Substitutions in a minibinder against a Helicobacter OB domain protein

The surface covered by the binder consisted mainly of strands and loops, with a small contribution from a helix, and carried both hydrophobic and charged side chains. It belonged to the Transport-associated OB type 1 domain-containing protein from Helicobacter, of which the sequence used may be a single domain.

Target sequence: MNKIEGNLVALDSLLEISRLKVVAGDKVFFVLLLEQSLKDFMQKPLTLSFKENNILVAKKIQGAQNVFKSSILKIEEDTLFMRLSLECKEAKGGKIHALVPKNEELRELKEVDWCVLESEIMVIF

Starting minibinder, 88 residues: NKDAHLEKDFRDRNGNKVHIEIVMINGVVTVTVTSSDPDFDPEIEITKDADGNVEIKITVIKDGRITAVREFVIDDEGDIFAKFSPYQ

In silico complex, binder last:
Amino acid sequence: MNKIEGNLVALDSLLEISRLKVVAGDKVFFVLLLEQSLKDFMQKPLTLSFKENNILVAKKIQGAQNVFKSSILKIEEDTLFMRLSLECKEAKGGKIHALVPKNEELRELKEVDWCVLESEIMVIF
Amino acid sequence: NKDAHLEKDFRDRNGNKVHIEIVMINGVVTVTVTSSDPDFDPEIEITKDADGNVEIKITVIKDGRITAVREFVIDDEGDIFAKFSPYQ
């Protein structure tokens, strides 16, 4: 599980659905959550978490939210998968991990874009 | 493997108060769901994912209709995260 500490800076709500804007260092995350009464958490810290296998990695990602650029620090492989260690100063341990199917194009890159869907980010207040 | 505890209140679609308590002690998870409406029917699903995290889905049913859904994940450090769960 990847973990990033941030602060809730904005909140948009429609019925039971809240869209959170979270700032962590130089990064901005948007998060969807079924939650009520989040105004008390405005400007307060929270922890974001997301699974390694819920991360899209590519040379370039456009037209989505939660897209970030990172250097590849390490690649670990087994028969079917690559586990990328990506530089992320805002994350616990200074890196995030992405588990993706083997992709030879990724071996040639120094940097990648990575993306996590707003609905795939989990939160602890 | 740490213990975990969460209590949370919310209102269902009918405006009834719902209280959730999640407790994990020695790897055993107990989920308690209560409501201001005594005539509700909670459904609780507890599973493990491939990484050993505990996934909890709580569905509140009243008169055969879903009135609330909440999802949580307990990681191996005992942190309980809220997860998005779209319904209708």

Every structure, gain, loss and tie described here was estimated by computation, and none was measured. Each step made substitutions in the best binder so far, called the reference, and was judged against it. The first reference was the starting design, which could not be placed reliably on the target.

Step 1. The substitution p.Glu45Asp, in binder strand 4, left the ranking about the same. It shortened the side chain while keeping the negative charge. The binder's position was uncertain with either residue, and the starting design remained the reference.

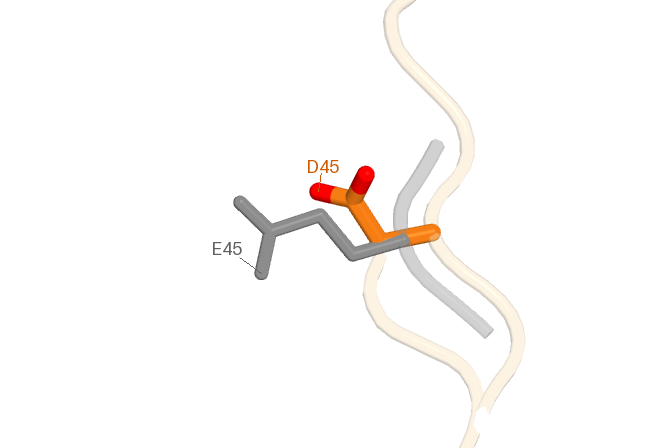
Close-up of p.Glu45Asp, with the old side chain gray and the new one orange; target residues, blue in close-ups, are too distant to appear here. Each close-up shows one of several predicted models, with close polar atoms joined by dashes; the text counts only contacts that most of the models share.

Step 2. With p.Tyr87Trp, in the binder's C-terminal loop, the calculation showed no real preference. The larger aromatic ring did not settle the binder on the target, and Tyr87 was kept.

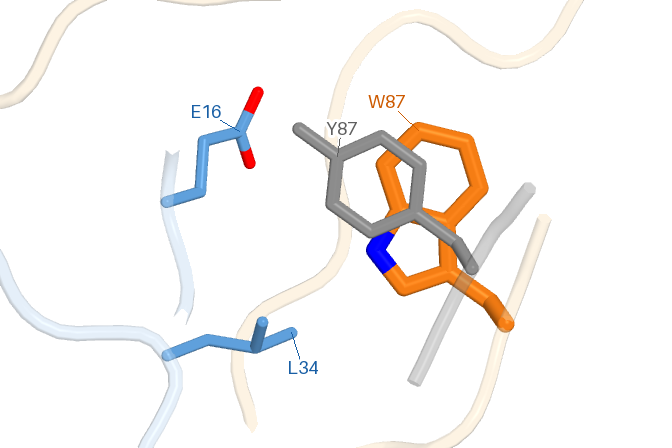
The p.Tyr87Trp site with target Glu16 and Leu34.

Step 3. In binder strand 7, p.Phe81Val was predicted to bind more weakly and was dropped. Valine offers much less hydrophobic surface than phenylalanine, which may have mattered, although neither complex was defined well enough to show a lost contact.

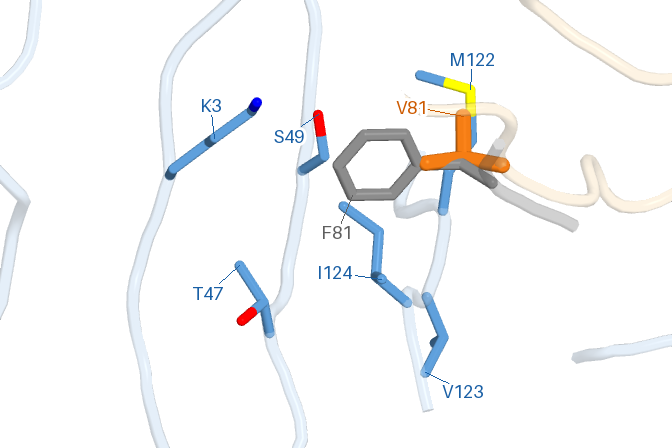
Binder p.Phe81Val among target Lys3, Thr47, Ser49, Met122, Val123 and Ile124.

Step 4. The calculation disfavored p.Phe84Pro, in the loop after binder strand 7. Both placements were doubtful. Proline removes the aromatic ring and restricts the backbone, and either effect could have been responsible.

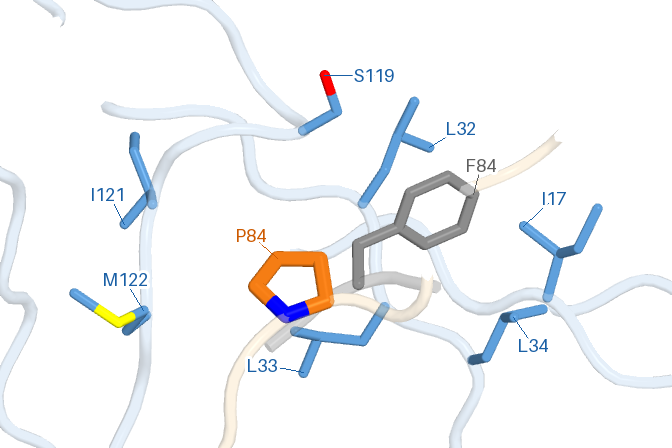
View of p.Phe84Pro with target residues including Leu32, Leu33, Leu34 and Ser119.

Step 5. The design carrying p.Asp75Tyr, in binder strand 6, ranked worse. A small acidic side chain gave way to a bulky neutral ring. Loss of the charge was a possible cause, but there were no trustworthy contacts to compare.

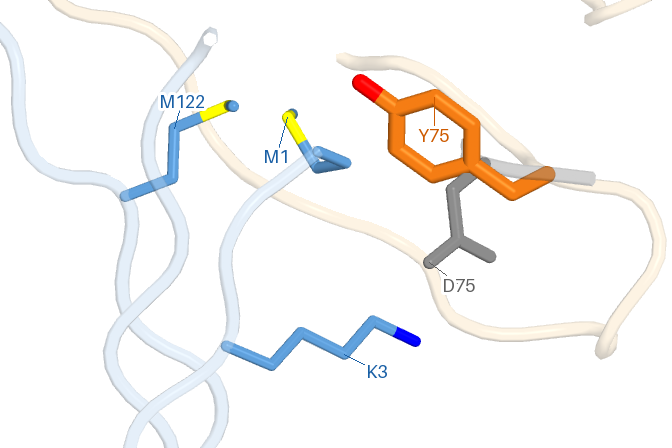
The p.Asp75Tyr site beside target Met1, Lys3 and Met122.

Step 6. Also in binder strand 6, p.Arg70Trp was predicted to bind worse. It exchanged a flexible, positively charged side chain for a large rigid one, and the binder's position stayed unresolved.

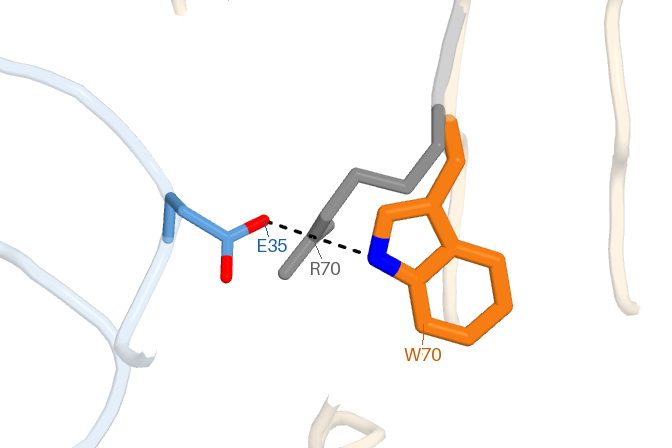
Binder p.Arg70Trp near target Glu35, with the old binder laid onto the new pose.

Step 7. At the same position, p.Arg70Leu ranked below the reference, again without a dependable placement. Since leucine is much smaller than tryptophan, excess bulk alone seemed unlikely to explain both results.

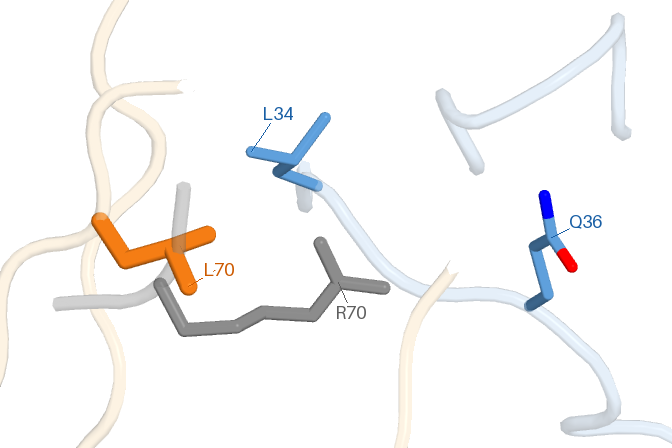
Close-up of p.Arg70Leu with target Leu34 and Gln36.

Step 8. The substitution p.Arg70Phe was disfavored by the calculation, and the complex remained ill defined. All three hydrophobic replacements had lost to arginine, suggesting that its charge or polar reach was useful. The binder kept Arg70.

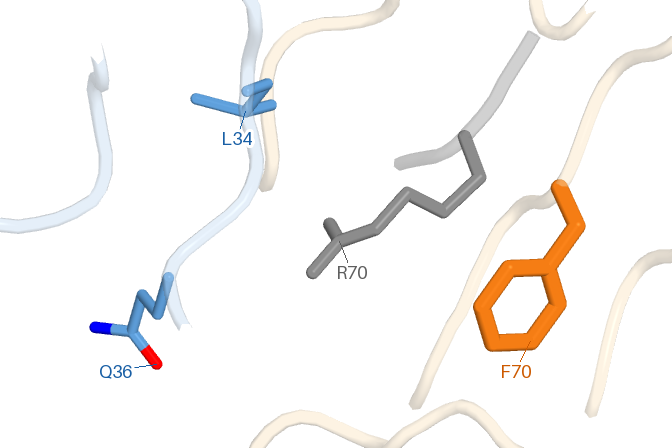
Close-up of p.Arg70Phe with target Leu34 and Gln36.

Step 9. Made together in binder strand 1, p.Phe10Gly and p.Arg11Lys gave weaker predicted binding. No reliable contacts were available to explain it. Glycine often destabilizes strands, whereas lysine preserves arginine's charge, but the two effects were not separated.

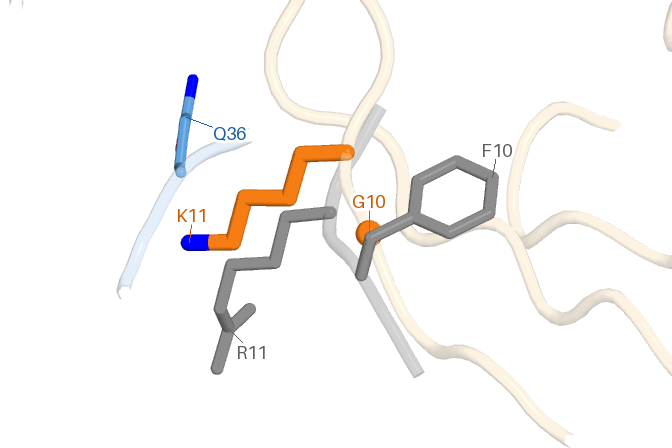
The p.Phe10Gly and p.Arg11Lys sites with target Gln36.

Step 10. In the binder's C-terminal loop, p.Ser85Val ranked worse than the reference. A small hydroxyl-bearing side chain became branched and hydrophobic. With the docking uncertain for both, the cause remained open.

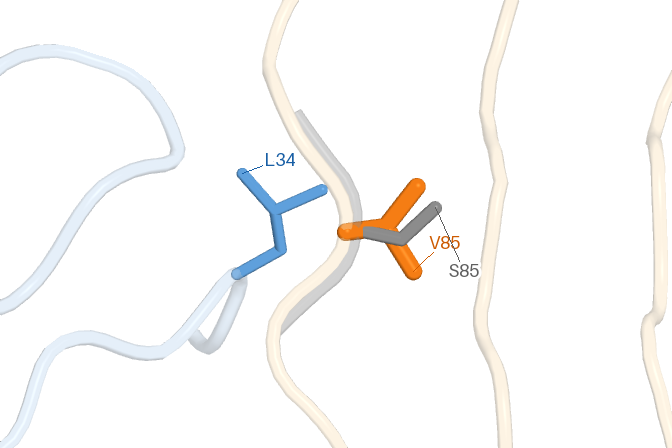
Binder p.Ser85Val beside target Leu34.

Step 11. The substitution p.Ala82Thr, in binder strand 7, ranked about level with the reference. This variant could nevertheless be placed on the target. Its Thr82 lay against target Glu35 and hydrogen-bonded to it, while its backbone formed a hydrogen bond with that of target Val123. Plausible contacts were thus not enough to raise the ranking, and the starting design stayed the reference.

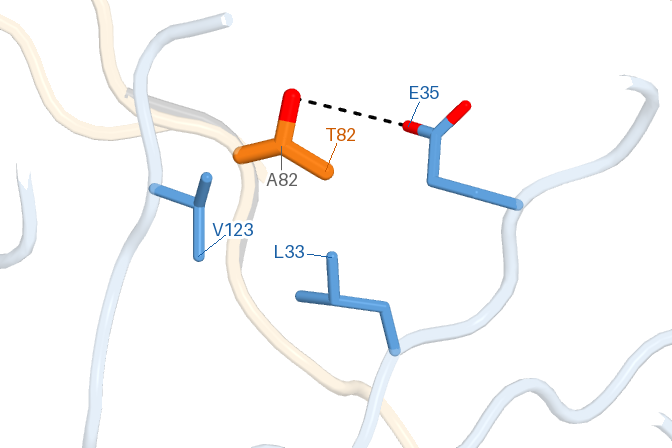
View of p.Ala82Thr with target Leu33, Glu35 and Val123.

Step 12. With p.Phe84Trp, in the binder's C-terminal loop, the design was predicted to bind more weakly. Aromatic character was preserved, so the larger ring may have fitted poorly, though the models were too uncertain to establish a clash.

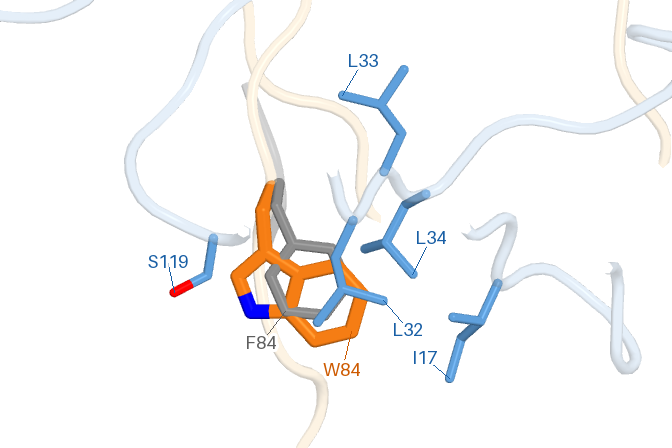
The p.Phe84Trp site among target Ile17, Leu32, Leu33, Leu34 and Ser119.

Step 13. In binder strand 7, p.Ala82Gln was predicted to bind more tightly, and this design became the reference. Where the alanine version had lacked a settled position, binder Gln82 rested against target Leu33 and made a main-chain hydrogen bond with target Val123, as paired strands do. Threonine had made that backbone bond without a gain, so the advantage may have come from glutamine's longer side chain reaching the leucine.

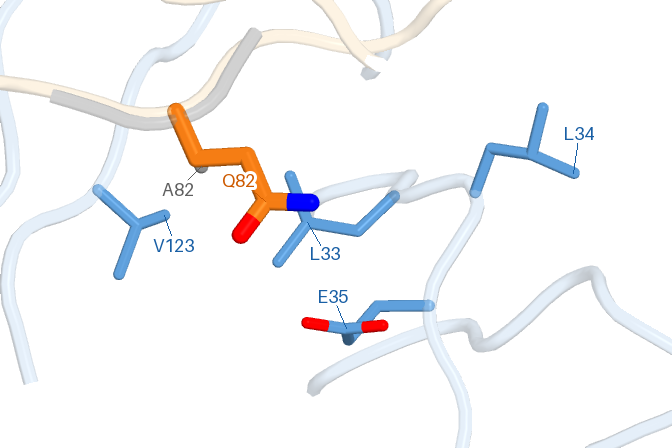
View of p.Ala82Gln with target Leu33, Leu34, Glu35 and Val123.

Step 14. When p.Arg13Asp in a binder loop was combined with p.Asp79His in strand 7, the modelled interface deteriorated sharply. In the reference, binder Arg13 formed a salt bridge with target Glu16, while binder Asp79 paired with target Lys3 and touched target Ile124. The variant could no longer be positioned with confidence and was discarded. It had put an acid where the target was already acidic and removed one opposite a lysine, so either substitution, or both, could have done the damage.

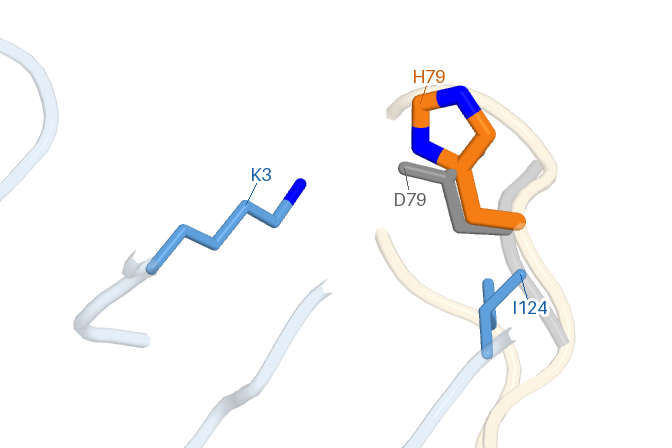
Binder p.Asp79His beside target Lys3 and Ile124.

Step 15. The loop substitution p.Phe84Gln was predicted to bind far worse. Binder Phe84 had nestled against target Leu32, Leu33 and Ser119, and with glutamine the complex lost its defined arrangement. A flexible polar chain was probably a poor replacement for a flat ring on this leucine-rich patch.

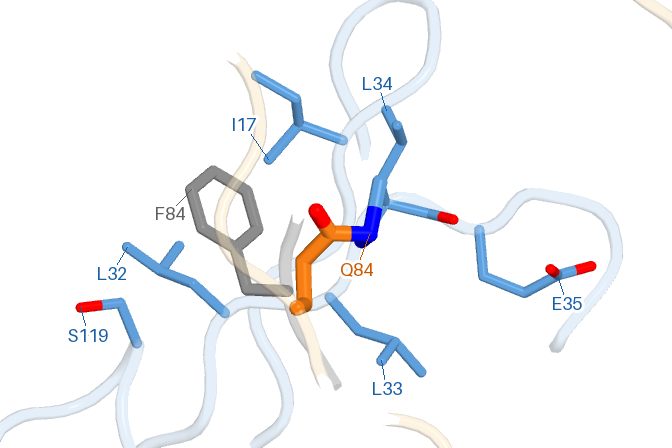
The p.Phe84Gln site among target Ile17, Leu32, Leu33, Leu34, Glu35 and Ser119.

Step 16. The pair p.Arg70Gln, in binder strand 6, and p.Glu77Asp, in the following loop, ranked worse and was not kept. Binder Arg70 had formed a salt bridge with target Glu35, whereas glutamine only grazed target Leu34 and Glu35. Binder Asp77 preserved the glutamate's salt bridges to target Lys3 and Lys92. The lost charge pair seemed the likelier cause, in keeping with steps 6 to 8, but neither substitution was tested alone.

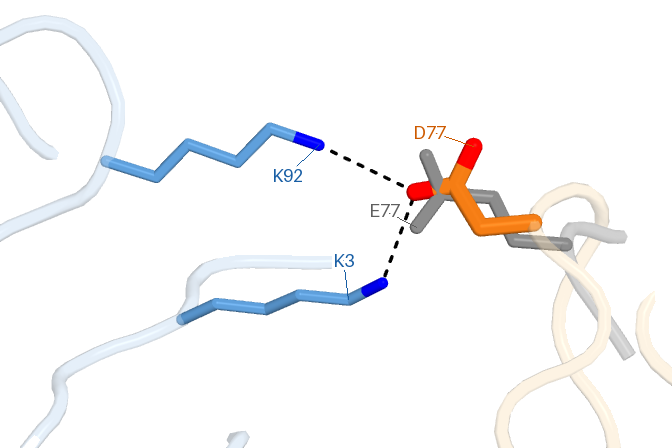
Close-up of p.Glu77Asp with target Lys3 and Lys92.

Step 17. With p.Phe84His, in the binder's C-terminal loop, the modelled interface improved. Histidine kept the contacts with target Leu32, Leu33 and Ser119, and it also met target Leu34 and hydrogen-bonded to its backbone. Given the losses with proline, tryptophan and glutamine, the site appeared to suit a modestly sized aromatic ring, especially one able to bond to a polar backbone group among the leucines. His84 joined Gln82 in the reference.

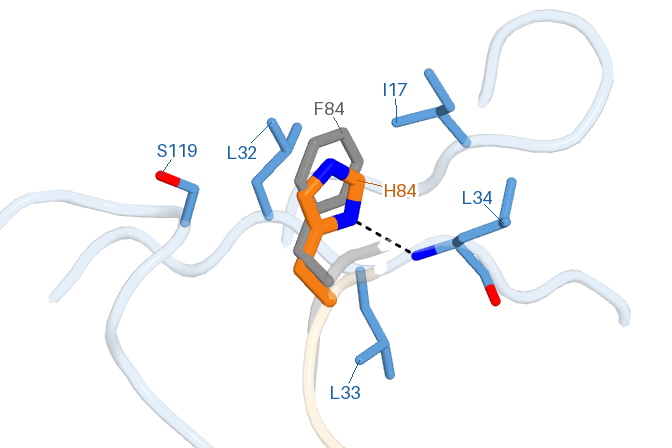
The p.Phe84His site among target Ile17, Leu32, Leu33, Leu34 and Ser119.

Step 18. The charge reversal p.Asp79Lys, in binder strand 7, was disfavored by the calculation. Lysine still leaned on target Ile124, but the salt bridge to target Lys3 was gone. That loss, perhaps with repulsion between the lysines, probably explained the result, and the binder retained Asp79.

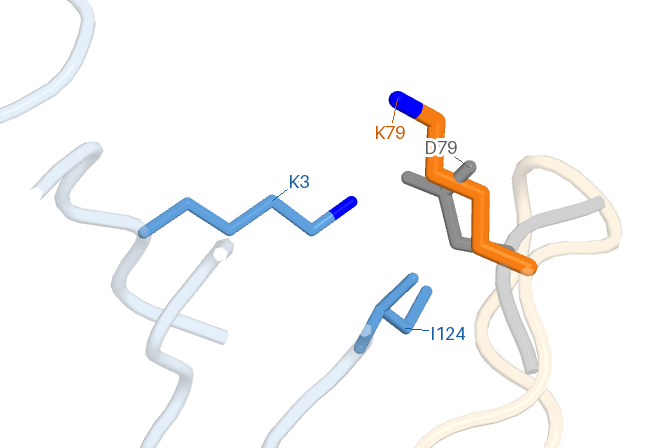
Binder p.Asp79Lys beside target Lys3 and Ile124.

Step 19. Together, p.Leu6Lys in binder strand 1 and p.Ser85Val in the C-terminal loop were predicted to bind better, and both were carried forward. Binder position 6 had no persistent contact with the target before or after. Binder Ser85 had only brushed target Leu34, whereas valine packed against it, a reasonable hydrophobic match. However, p.Ser85Val alone had ranked worse in step 10. Its effect may have depended on binder Gln82 and His84, or p.Leu6Lys may have helped indirectly, so neither substitution could be given the credit.

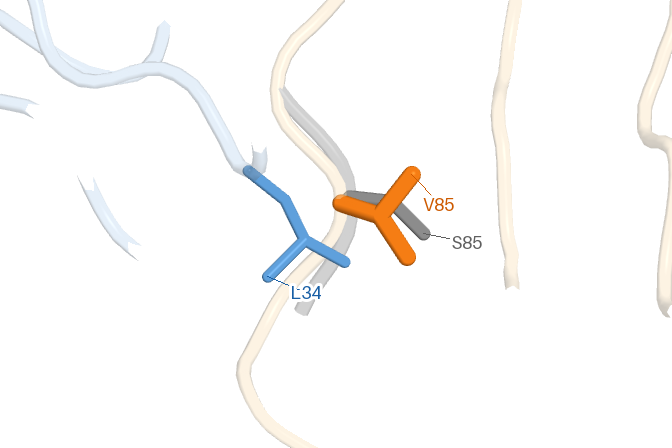
Close-up of p.Ser85Val with target Leu34.

The design from step 19 was the best overall, carrying p.Leu6Lys, p.Ala82Gln, p.Phe84His and p.Ser85Val. It ranked far better than the start, and its interface was predicted with confidence.

Final sequence: NKDAHKEKDFRDRNGNKVHIEIVMINGVVTVTVTSSDPDFDPEIEITKDADGNVEIKITVIKDGRITAVREFVIDDEGDIFQKHVPYQ

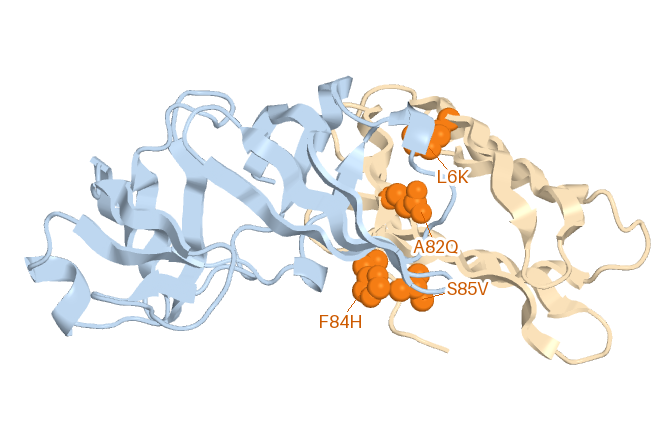
The whole final complex, with the target pale blue, the binder pale orange and side chains that differ from the start as orange spheres.

The predictions favored a binder that laid strand 7 and the following loop along target Met122 to Ile124 and Leu32 to Leu34. Binder Phe81 spread across target Met1, Lys3, Thr47, Ser49 and Met122 to Ile124, consistent with a need for a large hydrophobic side chain. Glutamine was preferred at binder position 82, where in the final model it touched target Leu33, paired with the backbone of target Val123 and hydrogen-bonded to target Glu35. Binder position 84 did best with the compact, hydrogen-bonding ring of histidine. Binder Val85 against target Leu34 was favored only in combination, while binder Val73 and Lys83, both against target Met122, were never varied.

Around this core, the predictions favored complementary charges. Binder Asp75, Glu77 and Asp79 gathered around target Lys3, with Glu77 also reaching target Lys92, and the untested binder Asp49 and Glu55 paired with target Lys51. Binder Lys8 and Arg70 met target Glu35, and binder Arg13 met target Glu16. The changes to avoid, by these calculations, were hydrophobic replacements at binder positions 70 and 75, a positive charge at 79, a shrinking of the ring at 81 to valine, and proline, tryptophan or glutamine at 84.